A thioredoxin-like surface that mixes exposed aromatic rings and prolines with scattered charges poses a double problem: a binder must cover the nonpolar groups without stranding the polar ones. The target here is a thiol-disulfide isomerase or thioredoxin from Salinicoccus.

Target sequence: MDAIRTYNDYKEIIRSHDTVIIKFYADWCPDCSALNHFIRPIMEEYRYMDWYELNRDEIPTAADENDVTGIPGLLIFKKGRKTAHLHPLNAKSPGDVRKFLKENL

Starting minibinder, 89 residues: GLSEKEIEEIIKEIKKEADEMLEEMKKLPPDEEVALRLDFKLEGEPIILILGRMEGELHLFVFSKDKKLREKVLEERSLFSEYNLIVGQ

Backbone model:
């Protein structure tokens, strides 16, 4: 999964893609580590999508703009706009992620 | 940090708690991909366990900030043979 390293890259990525999925995470986050493990087969299933990850602590402005108050968060952007947000309370298992993608892609 | 004896006791407790989480998971529909989380503290060390069931396999995540404990859990992986063991911080 490609990492977004700067705010300008984040803005360019969401602007330049028709649909993009961004996982917001932080270091020292057990739930983020578990999600990384669970999401691998799901990403293979959806390998045609543009997947990125963004460290909330490295780019706090991107997190703040999207109301990412907890981690992990899985966000879908369509044509530069956030259209869906899987919050930490709903990102506990592979089943939660599969349902989210099916409903919002 | 943690003594070798304390690490051994923590590992025994991790195994006990993981097996109890597995028994709770077995009460859920077997086709459901699920995860359970347990936080506890032993000998002053916070431990987080996450047990997931995905693609018919069991995945046990063990989180601790103590490097010696993490290394010892991996050395003792045969104790956790029913799980795909992942150790992190």
């Amino acid at each position: 999964m490609d990492a977004i390293r700067t705010y300008n890259d984040y803005k360019e990525i969401i602007r330049s893609h028709d649909t993009v999925i961004i996982k917001f995470y932080a270091d020292w986050c057990p739930d983020c580590s578990a999600l990384n493990h669970f999401i691998r087969p799901i990403m293979e299933e959806y390998r045609y999508m543009d997947w990125y990850e963004l460290n909330r602590d490295e780019i706090p402005t991107a997190a703040d703009e999207n109301d990412v108050t907890g981690i992990p968060g899985l966000l879908i952007f369509k044509k530069g706009r956030k259209t869906a947000h899987l919050h930490p309370l709903n990102a506990k298992s592979p089943g939660d992620v599969r349902k989210f993608l099916k409903e919002n892609l | 940090g943690l003594s070798e004896k304390e690490i051994e006791e923590i590992i025994k407790e991790i195994k006990k708690e993981a097996d109890e989480m597995l028994e709770e998971m077995k009460k859920l529909p077997p086709d459901e991909e699920v995860a359970l989380r347990l936080d506890f503290k032993l000998e002053g060390e916070p431990i987080i366990l996450i047990l997931g069931r995905m693609e018919g396999e069991l995945h046990l995540f063990v989180f601790s900030k103590d490097k010696k404990l993490r290394e010892k859990v991996l050395e003792e992986r045969s104790l956790f043979s029913e799980y795909n063991l992942i150790v992190g911080q």

All structures are modeled, and every verdict on binding is a prediction drawn from them, not a measurement. The binder lays four strands across a mostly helical patch of the target. Each mutant derives from the best design so far, the incumbent, and is compared with it; only mutants that rank better pass on their mutations.

## Mutant 1

R to K at position 37 with I to V at position 86 ranks worse. Binder R37 forms a salt bridge with target D31, and I86 rests on target H37. Both replacements keep their chemical character but may lack reach; the mutant has no reliable pose to confirm this.

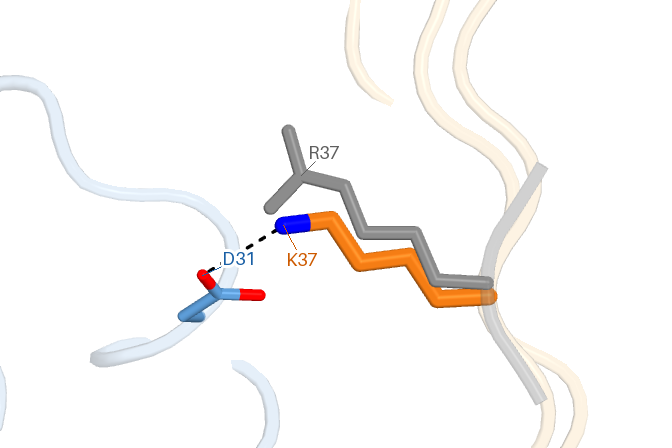
R to K at position 37 near target D31, with the old side chain gray, the new orange and target residues blue. Dashes in these pictures mark polar contacts in a single prediction; only those that persist from model to model count as bonds in the text.

## Mutant 2

Changing E to M at position 33, F to I at 61 and I to V at 86 ranks far worse. Methionine cannot replace the salt bridge from loop residue E33 to target R98, and strand 3 loses a ring covering target A34, H37 and F38. The new contacts are uncertain.

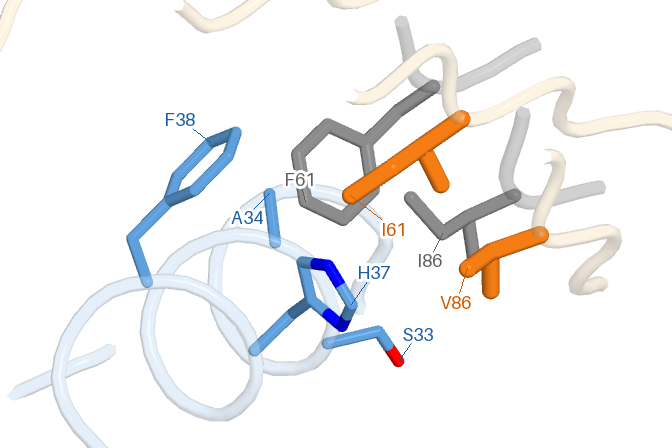
F to I at 61 and I to V at 86, with target A34, H37 and F38.

## Mutant 3

With E to D at position 33 and F to Q at 61, the design ranks far worse. No dependable pose emerges, but a shorter acid may miss target R98, and an amide may suit the nonpolar patch poorly.

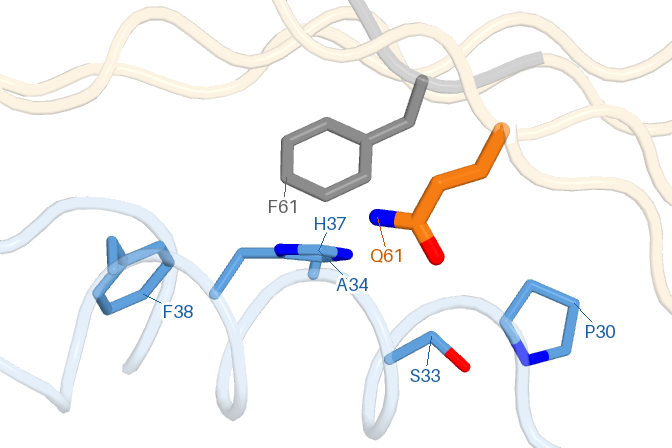
F to Q at 61, with target A34, H37 and F38.

## Mutant 4

A to N at position 35 plus F to I at 63 ranks far worse. On strand 1, A35 fits against target F38 and S93; on strand 3, F63 covers target P30 and S33. Crowding and lost coverage are plausible, though the binder's placement is unresolved.

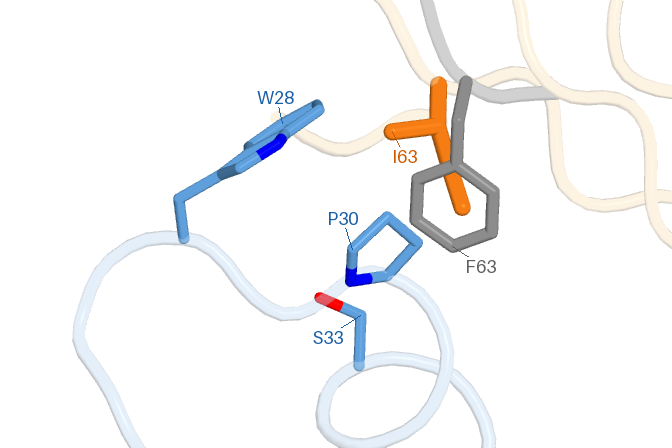
F to I at 63, with target W28, P30 and S33.

## Mutant 5

The neighboring mutations V to Y at position 34 and A to Q at 35 together rank worse. Binder V34 only grazes target S93. Added bulk may keep strand 1 from seating, a conjecture without a trustworthy pose.

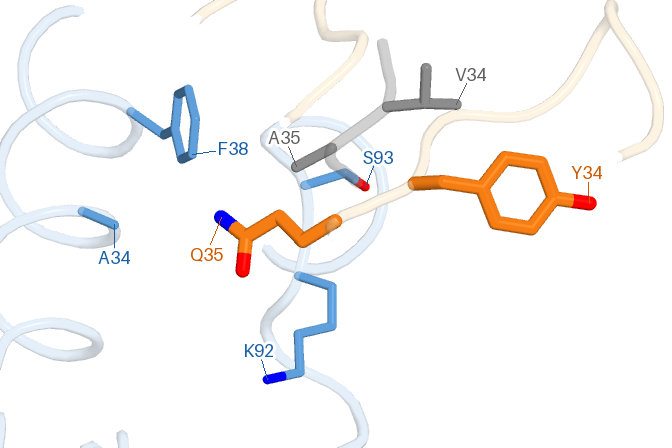
V to Y at 34 and A to Q at 35, with target F38, K92 and S93.

## Mutant 6

Combining E to F at position 33, I to V at 48 and F to R at 63 ranks far worse. Target R98 loses its acidic partner, and both binder side chains covering target P30 change. The model settles on no clear arrangement, and no mutation can be singled out.

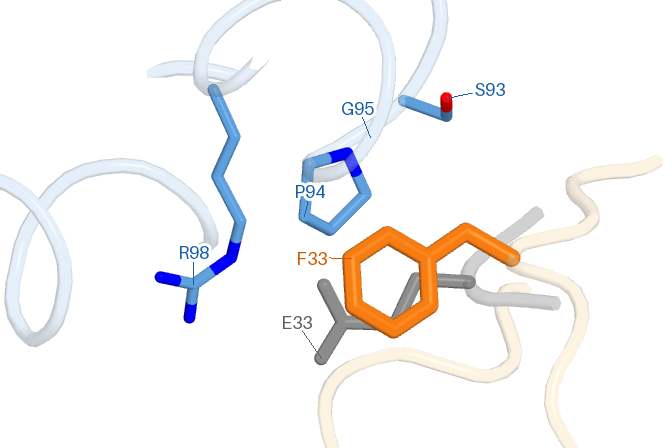
E to F at 33, overlaid on the incumbent's pose, with target P94 and R98.

## Mutant 7

F to I at position 61 with F to R at 63 also ranks far worse. Two rings spanning the target helix from P30 to F38 disappear. The geometry is uncertain, but burying arginine there would probably be costly.

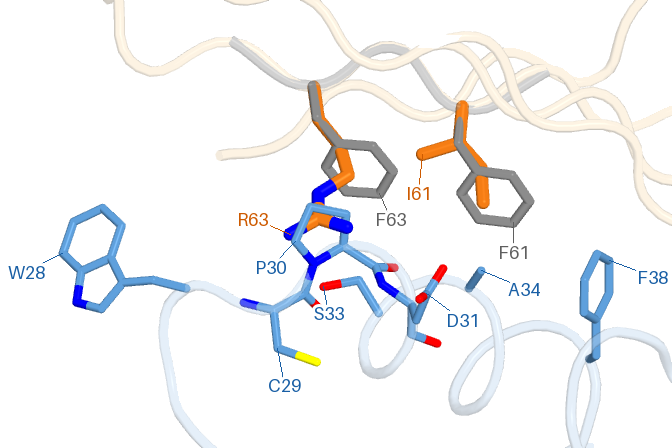
F to I at 61 and F to R at 63, overlaid on the incumbent's pose, with target P30, A34 and F38.

## Mutant 8

The mutant carrying V to E at position 34, I to V at 50 and F to S at 63 ranks far worse. It cannot be placed reliably. Binder I50 touches target A34, so shrinking it alongside F63 may leave the helix poorly covered.

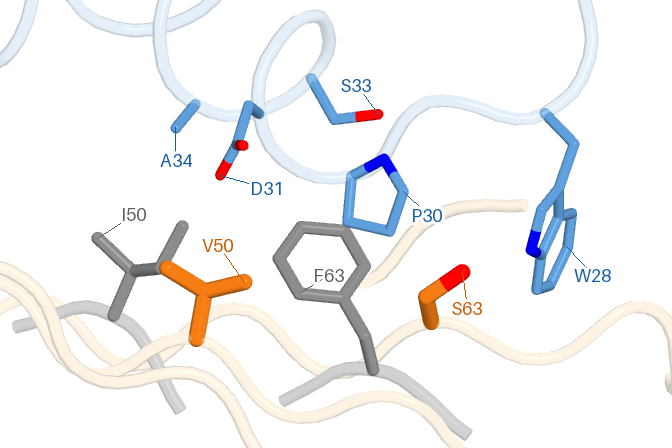
I to V at 50 and F to S at 63, with target P30, S33 and A34.

## Mutant 9

R to N at position 37 with M to V at 54 ranks worse. Asparagine forfeits the charge pairing with target D31, while valine may fall short of methionine's partners, target F38, P41 and P94. No firm pose separates these possibilities.

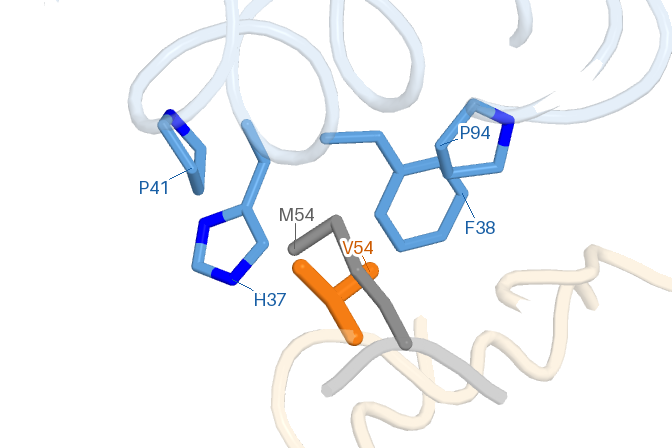
M to V at 54, with target F38, P41 and P94.

## Mutant 10

Together, L to K at position 28, D to E at 31 and V to K at 34 rank worse. Binder loop positions 28 and 31 have no steady target contact, and 34 is marginal. With the mutant's pose undetermined, contacts do not explain this result.

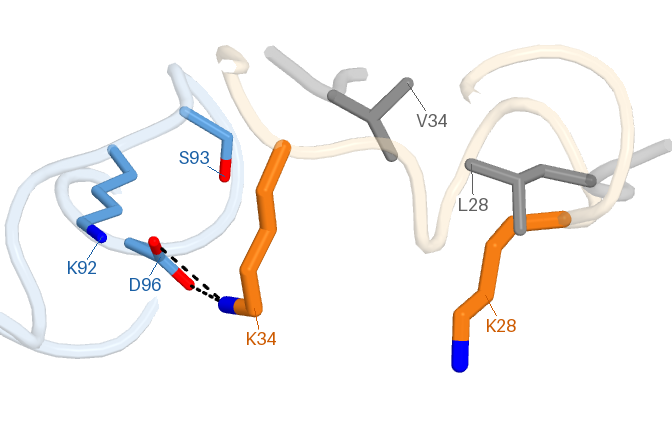
L to K at 28 and V to K at 34, with target K92, S93 and D96.

## Mutant 11

After A to H at position 35, R to K at 37 and F to I at 63, the design ranks far worse. Histidine may crowd target F38 and S93, but no convincing pose results, and both other mutations also occur in earlier losing mutants.

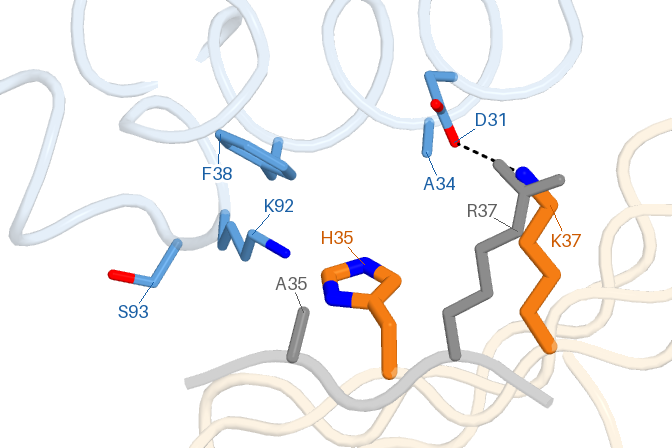
A to H at 35 and R to K at 37, with target D31, F38 and S93.

## Mutant 12

I to Y at position 50 with M to Q at 54 ranks better and becomes the incumbent. Both sit on strand 2. Y50 retains contact with target A34. Q54 gives up target P41, keeps F38 and P94, and adds a hydrogen bond to the F38 backbone. That bond may offset binder A35 losing target F38, although tyrosine could contribute too.

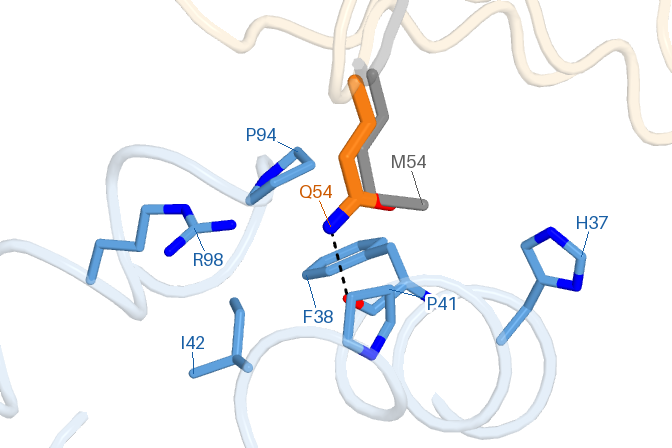
M to Q at 54, with target F38, P41 and P94.

## Mutant 13

Q to M at position 54, F to T at 61 and Q to M at 89 jointly rank far worse. The new hydrogen bond becomes impossible, threonine offers target A34 and H37 less surface, and the terminal residue against target W28 changes. The resulting contacts are unclear.

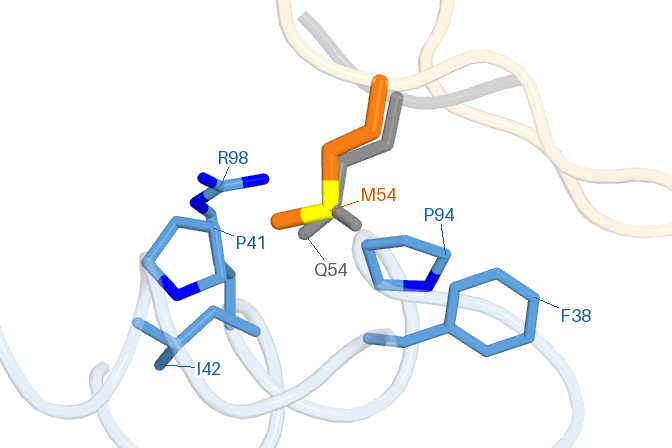
Q to M at 54, with target F38, P41 and P94.

## Mutant 14

Introducing V to L at position 34, Q to A at 54 and H to K at 59 ranks far worse. Binder Q54 and H59 hydrogen-bond to the target F38 backbone and H37, respectively. Disturbing both may explain the decline, though no credible pose is available.

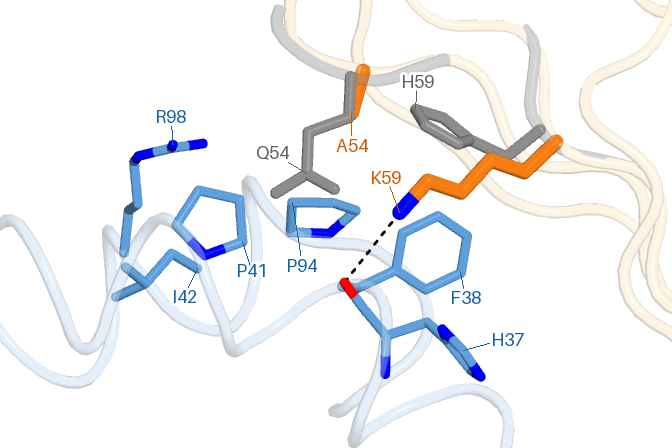
Q to A at 54 and H to K at 59, with target H37, F38 and P94.

## Mutant 15

With P to Q at position 46, I to V at 48 and F to M at 61, the design ranks better, and all three are kept. Q46 makes no steady target contact, while V48 still meets target P30. M61 reaches target F38 as well as A34 and H37, perhaps through its flexibility. Binder A35, F63 and K65 also gain contacts with target F38, A34 and W28, respectively, suggesting a broader resettling.

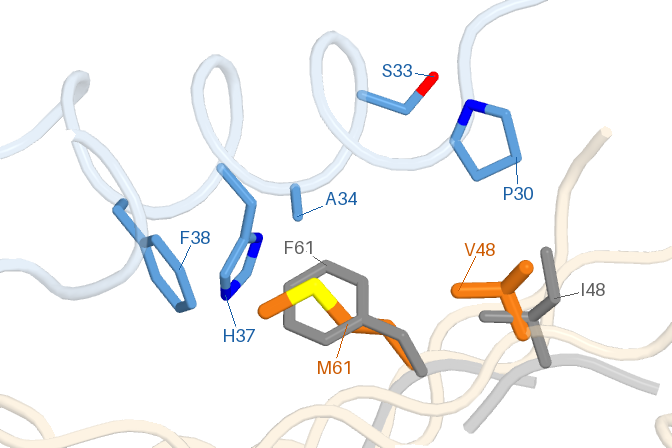
I to V at 48 and F to M at 61, with target P30, A34, H37 and F38.

## Mutant 16

G to L at position 52 plus K to R at 65 ranks better and replaces the incumbent. Where glycine on strand 2 scarcely brushes target F38, leucine lies against both F38 and P94, plausibly filling a nonpolar gap. R65 preserves the loop contact with target W28. Binder Q54 gains target P41, while A35 and Y50 lose target F38, and E33 loses a backbone hydrogen bond to target G95.

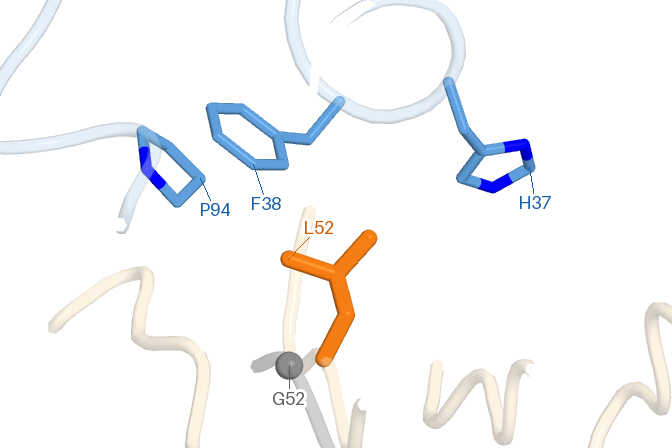
G to L at 52, with target H37, F38 and P94.

## Mutant 17

H to Y at position 59 with M to F at 61 ranks worse. Binder H59 now only skims target H37, and Y59 finds no steady partner. F61 keeps H37, but both it and binder F63 lose target A34, suggesting a poorer fit along the helix.

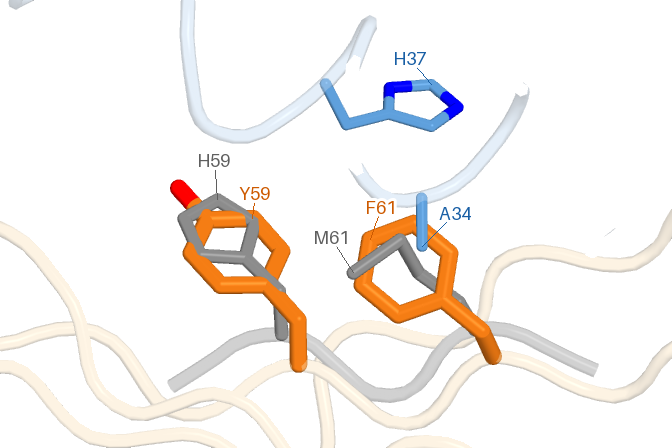
H to Y at 59 and M to F at 61, with target A34 and H37.

## The resulting interface

The best design combines mutants 12, 15 and 16. It ranks far better than the start and has a confidently predicted interface.

Final sequence: GLSEKEIEEIIKEIKKEADEMLEEMKKLPPDEEVALRLDFKLEGEQIVLYLLRQEGELHLMVFSRDKKLREKVLEERSLFSEYNLIVGQ

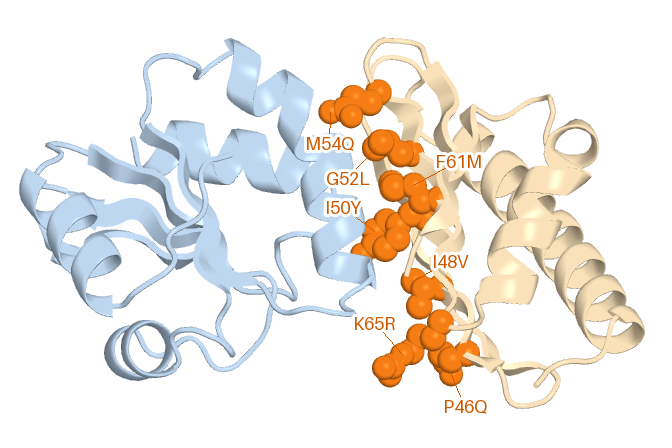
The final complex, with the target pale blue, the binder pale orange and side chains differing from the start as orange spheres.

The predictions favor a largely nonpolar center: binder V48 and aromatic F63 over target P30, flexible M61 against target A34 and H37, I86 also on H37, and aliphatic L52 against target F38 and P94. Around it, they favor matched polar groups. Binder E33 pairs with target R98, R37 and Y50 engage target D31, and the Q54 amide bonds to the target F38 backbone. At the edges, long binder side chains cover target rings, E55 on P41 and R65 and Q89 on W28.

The predictions disfavor enlarging binder A35, replacing E33, R37 or F63, shortening the side chain at 54, and putting polar or beta-branched residues at 61. Because every mutant changes several positions, these preferences remain inferences from combinations.